The target is the endolytic transglycosylase MltG from a Spirochaetales bacterium.

Target sequence: MELTLSDVVIIASMIQRETNNPEQMPLIAQVIYNRLKDGMPLGIDATTRYGLKAWDRPLTTEDFNADYPYDTRRRRGLPPSGIGAPTLEALTAAFNPVYHDYFYYLHDKSGALHMGRTYDEHKENIANFLN

Starting antibody Fv, with VH and VL each numbered sequentially: VH: QVQLVQSGAEVKKPGSSVKVSCKASGGTLKNYVVSWVRQAPGQGLEWMGRINPLTGRTNYAQKFQGRVTITADESTSTAYMELSSLRSEDTAVYYCASRKVPIRQTPSMNDIWGQGTMVTVSS VL: DIQMTQSPSSLSASVGDRVTITCRASQGVDYYLAWYQQKPGKAPKLLIYDANRLQTGVPSRFSGSGSGTDFTFTISSLQPEDIATYYCQQYFHQIYTFGGGTKVEIK

Predicted complex (target, then binder):
Amino acid sequence: MELTLSDVVIIASMIQRETNNPEQMPLIAQVIYNRLKDGMPLGIDATTRYGLKAWDRPLTTEDFNADYPYDTRRRRGLPPSGIGAPTLEALTAAFNPVYHDYFYYLHDKSGALHMGRTYDEHKENIANFLN
Amino acid sequence: QVQLVQSGAEVKKPGSSVKVSCKASGGTLKNYVVSWVRQAPGQGLEWMGRINPLTGRTNYAQKFQGRVTITADESTSTAYMELSSLRSEDTAVYYCASRKVPIRQTPSMNDIWGQGTMVTVSS
Amino acid sequence: DIQMTQSPSSLSASVGDRVTITCRASQGVDYYLAWYQQKPGKAPKLLIYDANRLQTGVPSRFSGSGSGTDFTFTISSLQPEDIATYYCQQYFHQIYTFGGGTKVEIK
């Protein structure tokens, strides 16, 4: 998989919107890389919010159905541009991910990261940590 | 455009194995996921499994788990499907099919199918 | 594995008719559903991907809709060259599944 420097900066901007915890950033970076390599949609709501300028309202079913260029649930691959200014920690994580085979993650109410290799494991994490 | 060329028809005895090849022509499999799909005469399409040649990761339909092995050789841009313990109901046309893994959004899904390989299992 | 129930198994219609085919998934597959056309002796051809996106080069009389578990494929005005068997395929994550197929014939 061949990424440009611009692609890595786009990835860093998505990591930054997914967590402020620097320890989680390399783990989330690797999930993004795993999805890209597999052709899975990235599924990062922050890219849709950026494209719609919708930071201060809930996303609706109509927002997701409109198929905007930044909608990473509906479109495979990276969004057209970065979605914010990443910190040095997010940039470093995008260049130096931590190897693993997880494709899914969620944050519980305490902010702790729970990852899954499969959708079934992700459903278990949803049931156990998001009630 | 990449073209998938499969190995020729085979006739096999029950209990044996078959290995079908799928070679990319005019490109590489490096950025594709390759599935194997079969179709018995007069029947529907049946997905068997897939491989990501870049990562080596495989996933198999539950029905074929334990009998199917899918591999890829990146240096020759060739994917393989081996089905063991053949039975008469394994008589089918076997297809390989690839989908491009995009780094950037594209206006189409690059979905490419091989020509199919007839495998006949008879005594 | 996710089961795909496709209906009807066959249908006959006249040229110009609107044709509708449905697929139901045993669990949610979001938008990750394709519709294929297959003519006898040929490999399947992708018509619709991601539920409602028309593949490049496919005529606009073909369309798809739905999400989650319930999906619809429509031919707005059936043409003689549309005689074929049609299959849905879910590709939610790494295990894919085809529907049972719908054979479309001209009266």

Nothing here was tested experimentally; all structures and effects on binding are a model's predictions.

## Design 1

With VH Leu54Tyr, VH Asp111Tyr and VL Tyr32Gln, predicted affinity is higher. In CDR-H2, VH Tyr54 keeps leucine's packing against target Met1 and Lys37 and adds a hydrogen bond to the Met1 backbone. In CDR-L1, VL Gln32 retains the contacts with target Pro41 and Arg73 and gains a hydrogen bond to target Arg76. Either new bond may contribute, while VH Tyr111 makes no lasting contact. This design becomes the template for further edits.

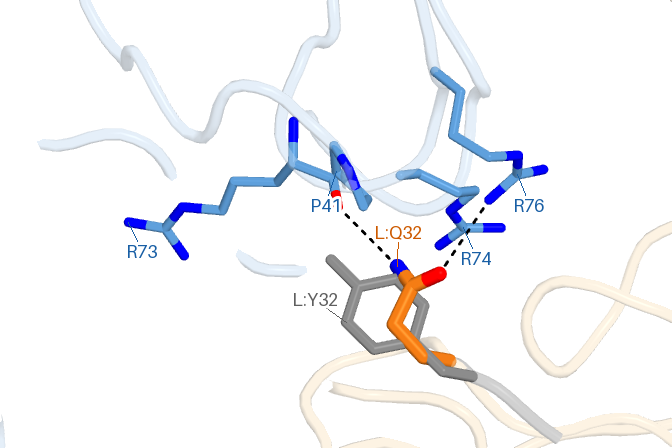
VL Tyr32Gln, with the old side chain in gray, the new one in orange, and target Pro41, Arg73, Arg74 and Arg76 in blue. Dashes in these pictures mark polar contacts in a single prediction; a bond that most other predictions lack is treated as absent in the text.

## Design 2

VH Arg57Ile and VH Ile103Asn leave predicted affinity about the same. VH Ile57 still lies against target Phe103. In CDR-H3, polar VH Asn103 gives up packing with target Met1 and Leu3 and a backbone hydrogen bond to Leu78. New bonds elsewhere, including one from VH Asn52 to target Asp38, may compensate. The template stays.

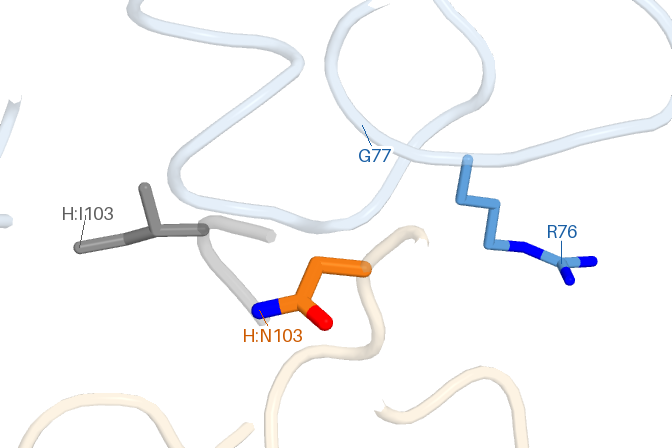
VH Ile103Asn near target Arg76 and Gly77, with the old binder overlaid on the new pose.

## Design 3

VL Gly28Asp and VL Asp50Phe are predicted to weaken binding greatly. VL position 28 has no stable contact before or after. In CDR-L2, VL Phe50 still touches target Arg74 but cannot form aspartate's salt bridge with Arg76. Removing a negative charge beside this arginine-rich target loop is the likely cost, and neither edit is kept.

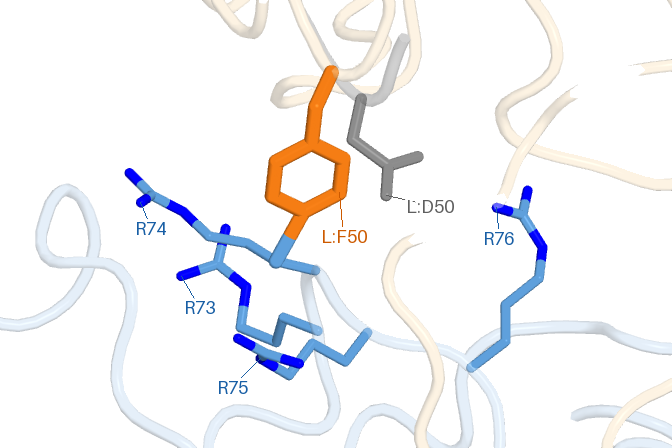
VL Asp50Phe beside target Arg73, Arg74, Arg75 and Arg76.

## Design 4

After VH Arg50Leu, VH Gln105Asn and VL Phe92Val, the modelled interaction gets much weaker. In the template, VH Arg50 forms a salt bridge with target Asp38, VH Gln105 lies along target Arg75, Gly77 and Leu78, and VL Phe92 meets target Tyr119. Shorter side chains could disrupt these contacts, but the variant cannot be placed reliably on the target, so the cause is uncertain. The edits are dropped.

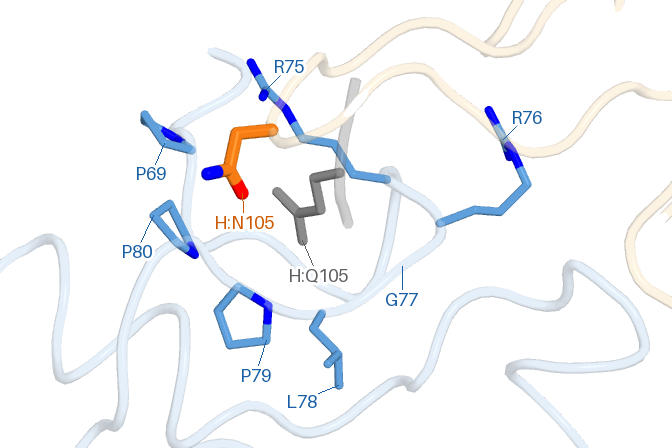
VH Gln105Asn near target Pro69, Arg75, Gly77 and Leu78, with the variant overlaid on the template's pose.

## Design 5

VH Asn31Asp, VH Pro102Arg and VL Tyr31Trp are predicted to strengthen binding. VL Trp31 covers target Phe64 and Arg74 as tyrosine did, perhaps more fully with its larger ring system. VH Arg102 loses proline's packing against target Arg76 and only grazes Gly77, and VH Asp31 has no lasting contact. Elsewhere, hydrogen bonds appear from VH Asn52 to target Asp38 and from VH Gln105 to target Leu78. No single edit clearly explains the gain, and all enter the template.

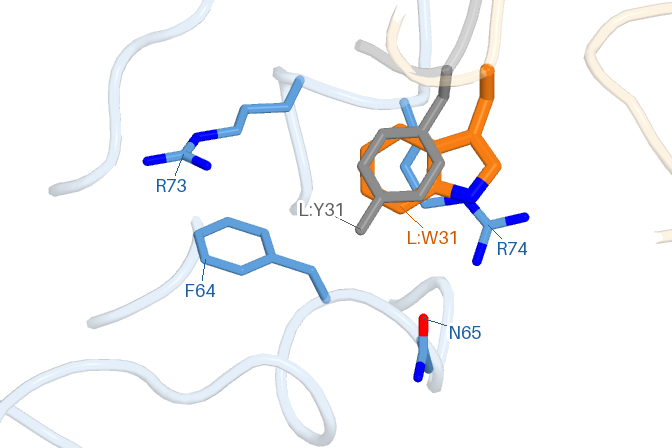
VL Tyr31Trp with target Phe64, Asn65, Arg73 and Arg74.

## Design 6

With VH Tyr54Thr and VH Arg57Leu, predicted affinity is essentially unchanged. The small VH Thr54 no longer reaches target Met1 or Lys37. VH Leu57 stays against target Phe103 but loses a salt bridge to target Asp101. The contacts do not explain why these losses cost so little, although VL Tyr91 now touches target Arg76. Neither edit is carried forward.

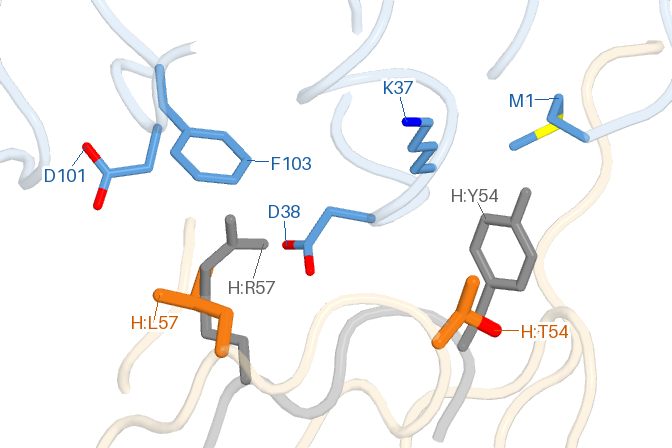
VH Arg57Leu and VH Tyr54Thr with target Met1, Lys37, Asp38, Asp101 and Phe103.

## Design 7

VL Trp31Tyr, VL Gln32Asn and VL His93Ser leave the modelled interaction about as strong as before. Each trades packing for a hydrogen bond: VL Tyr31 exchanges target Phe64 for Asn65, VL Asn32 exchanges target Pro41 for Arg76, and VL Ser93, in CDR-L3, exchanges target Tyr119 for Tyr104. Gains and losses plausibly cancel, and the template stands.

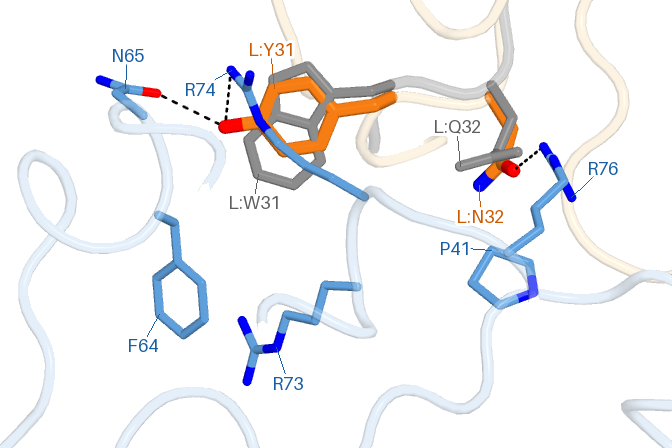
VL Trp31Tyr and VL Gln32Asn among target Pro41, Phe64, Asn65, Arg74 and Arg76.

## Design 8

VH Arg50His and VL His93Leu lower predicted affinity. Histidine, shorter than arginine and mostly neutral, loses the CDR-H2 salt bridge from VH position 50 to target Asp38. That loss may outweigh both a replacement bridge from VH Arg57 and the broader packing of VL Leu93 against target Met40, Tyr104 and Tyr119. Both edits are discarded.

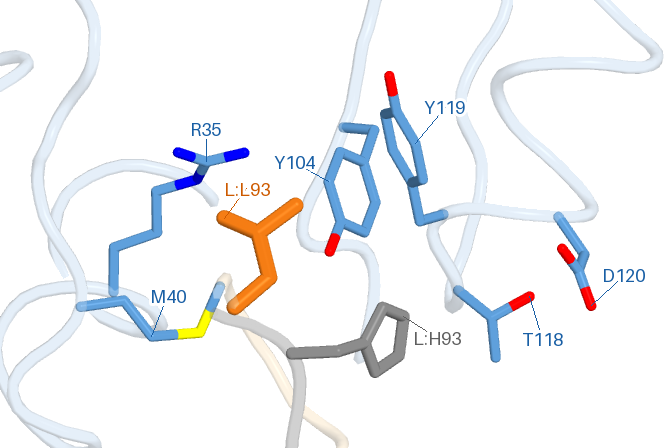
VL His93Leu near target Met40, Tyr104 and Tyr119.

## Design 9

With VH Val34Thr and VH Ile103Val, the modelled interaction gets stronger. VH Val103 preserves the packing with target Met1 and Leu3 and the backbone bond to Leu78, and now also nestles against Asp7 and Leu78. The smaller branched side chain may fit this spot more closely. VH Thr34, in CDR-H1, has no stable target contact, though it could act indirectly. Both edits join the template.

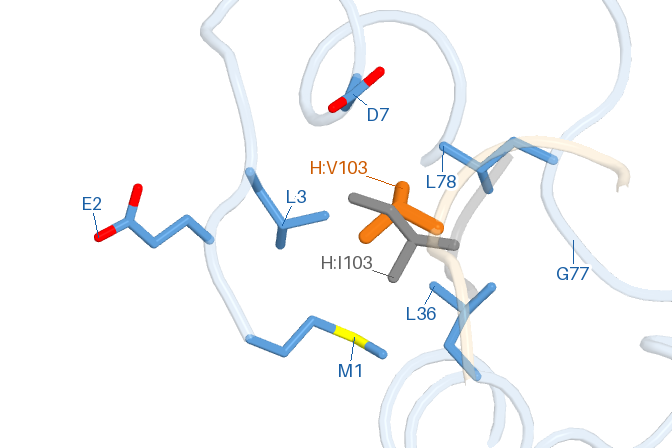
VH Ile103Val among target Met1, Leu3, Asp7 and Leu78.

## Design 10

After VH Tyr54Trp, VH Val101Asp and VL Asp50Arg, predicted affinity is far lower. VH Trp54 packs much as tyrosine did, while VH Asp101 trades contact with target Lys37 and Gly39 for a salt bridge to Arg76. VL Arg50 loses its position's bridge to target Arg76 and, despite pairing with Asp67, brings positive charge close to Arg75. As in Design 3, losing VL Asp50 is the leading suspect. The template is retained.

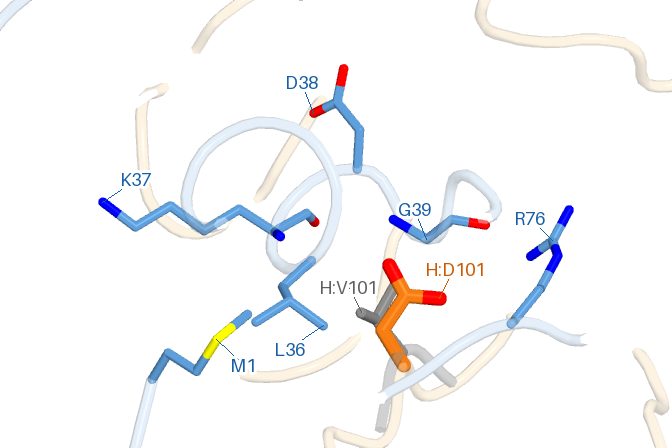
VH Val101Asp near target Lys37, Asp38, Gly39 and Arg76.

## Design 11

VH Tyr54Leu, VH Val103Ile and VL Trp31Tyr, all returns to starting residues, are predicted to weaken binding. Each sheds some packing: VH Leu54 with target Met1, VH Ile103 with target Asp7, and VL Tyr31 with target Phe64 and Arg73. These losses may add up, but their shares cannot be separated. None of the edits is kept.

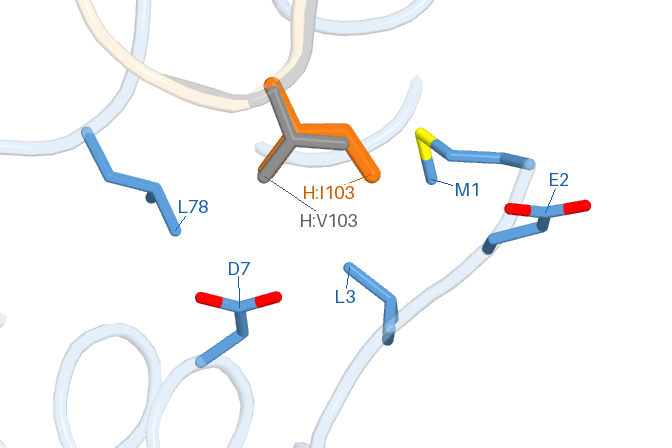
VH Val103Ile with target Met1, Glu2, Leu3, Asp7 and Leu78.

## Design 12

Pairing VH Tyr54Leu with VL Gln32Tyr makes the modelled interaction weaker. VH Leu54 loses target Lys37 and only brushes Met1. VL Tyr32 keeps target Pro41 and Arg73 but lacks glutamine's hydrogen bonds to Arg76 and the Arg74 backbone. A flexible amide may suit that loop better than a rigid ring, although, as in Design 1, both positions change together. The template stays.

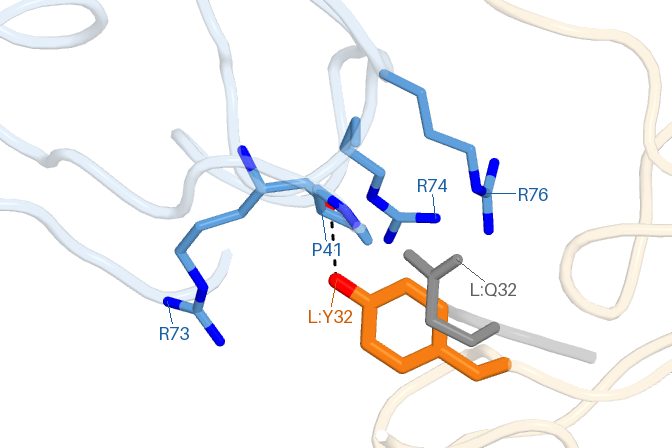
VL Gln32Tyr beside target Pro41, Arg73, Arg74 and Arg76.

## Design 13

With VH Met109Ala, VL Phe92Val and VL His93Trp, predicted affinity is lower. The shortened VH Ala109 and VL Val92 lose touch with target Arg76 and Tyr119, respectively. VL Trp93 still rests on target Tyr104 and Tyr119, but without histidine's bond to Tyr104 or its contact with Met40. Reduced packing is a plausible cause, and the edits are set aside.

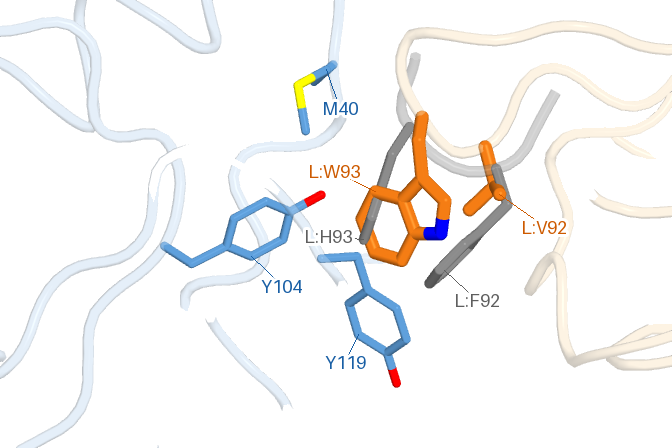
VL His93Trp and VL Phe92Val with target Met40, Tyr104 and Tyr119.

## Design 14

VH Asn52His, VH Val103Gly and VL Phe92His are predicted to weaken binding sharply. No trustworthy pose emerges, so only the old contacts offer clues. Glycine removes the side chain lying against target Met1, Leu3, Asp7 and Leu78, and may loosen CDR-H3. The histidines could disturb the bond from VH Asn52 to target Asp38 and the packing of VL Phe92 against target Tyr119. The template is unchanged.

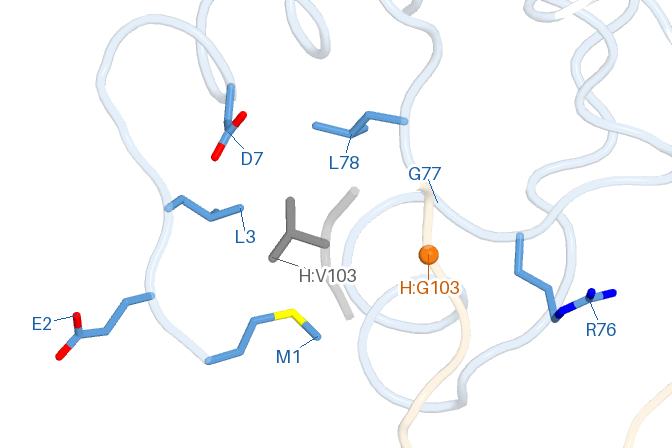
VH Val103Gly near target Met1, Leu3, Asp7 and Leu78, with the variant overlaid on the template's pose.

## Design 15

VH Tyr54His and VL Phe92Trp give lower predicted affinity. Both rings keep their predecessors' partners: target Met1 and Lys37 for VH His54, and target Tyr119 for VL Trp92. However, VL Gln32 loses its bond to target Arg76 and VL His93 leaves target Tyr119, suggesting that the bulkier tryptophan may displace its neighbors. Neither edit is adopted.

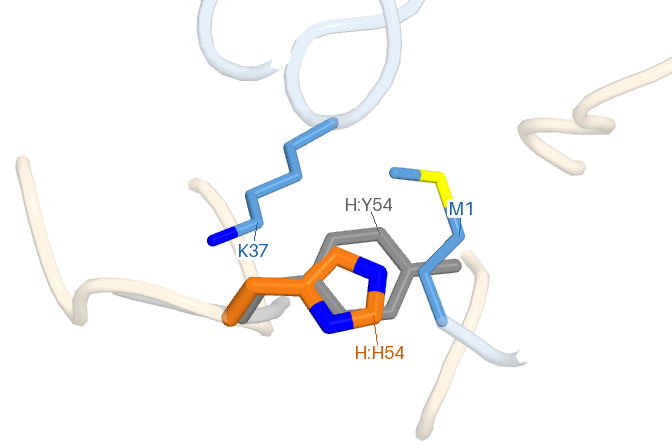
VH Tyr54His beside target Met1 and Lys37.

## The resulting antibody

Design 9 is the best overall, with far higher predicted affinity than the starting antibody. It carries Asn31Asp, Val34Thr, Leu54Tyr, Pro102Arg, Ile103Val and Asp111Tyr in VH, and Tyr31Trp and Tyr32Gln in VL.

Final sequence: VH: QVQLVQSGAEVKKPGSSVKVSCKASGGTLKDYVTSWVRQAPGQGLEWMGRINPYTGRTNYAQKFQGRVTITADESTSTAYMELSSLRSEDTAVYYCASRKVRVRQTPSMNYIWGQGTMVTVSS VL: DIQMTQSPSSLSASVGDRVTITCRASQGVDWQLAWYQQKPGKAPKLLIYDANRLQTGVPSRFSGSGSGTDFTFTISSLQPEDIATYYCQQYFHQIYTFGGGTKVEIK

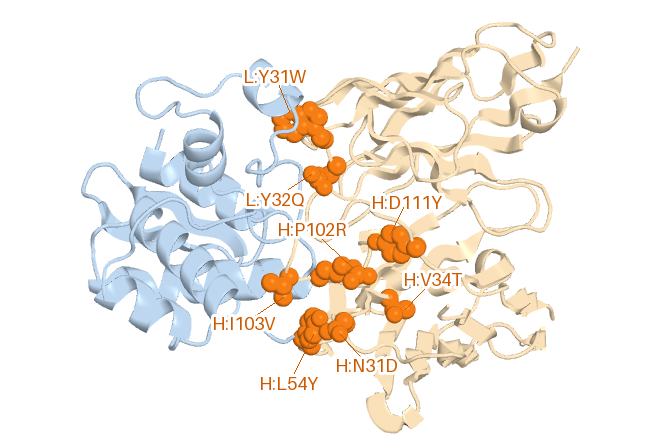
The whole final complex, with the target in pale blue, the binder in pale orange, and side chains that differ from the start as orange spheres.

## What MltG wants from a binder

Because every design combines edits, preferences at single positions are inferences. Along the target loop from Arg73 to Arg76, the predictions favor a negative charge at VL 50, a hydrogen-bonding amide at VL 32 and a broad aromatic ring at VL 31. They also favor arginine at VH 50 opposite target Asp38, a compact valine at VH 103 against target Leu3 and Leu78, and VL Phe92 and His93 beside target Tyr119.

Tyrosine at VH 54 appears useful but not essential, given the neutral result with threonine, and VH 57 tolerates aliphatic replacements. The predictions argue most against removing or reversing the charge at VL 50, and against combinations that replace VH Arg50 or VL Phe92 or strip the side chain from VH 103.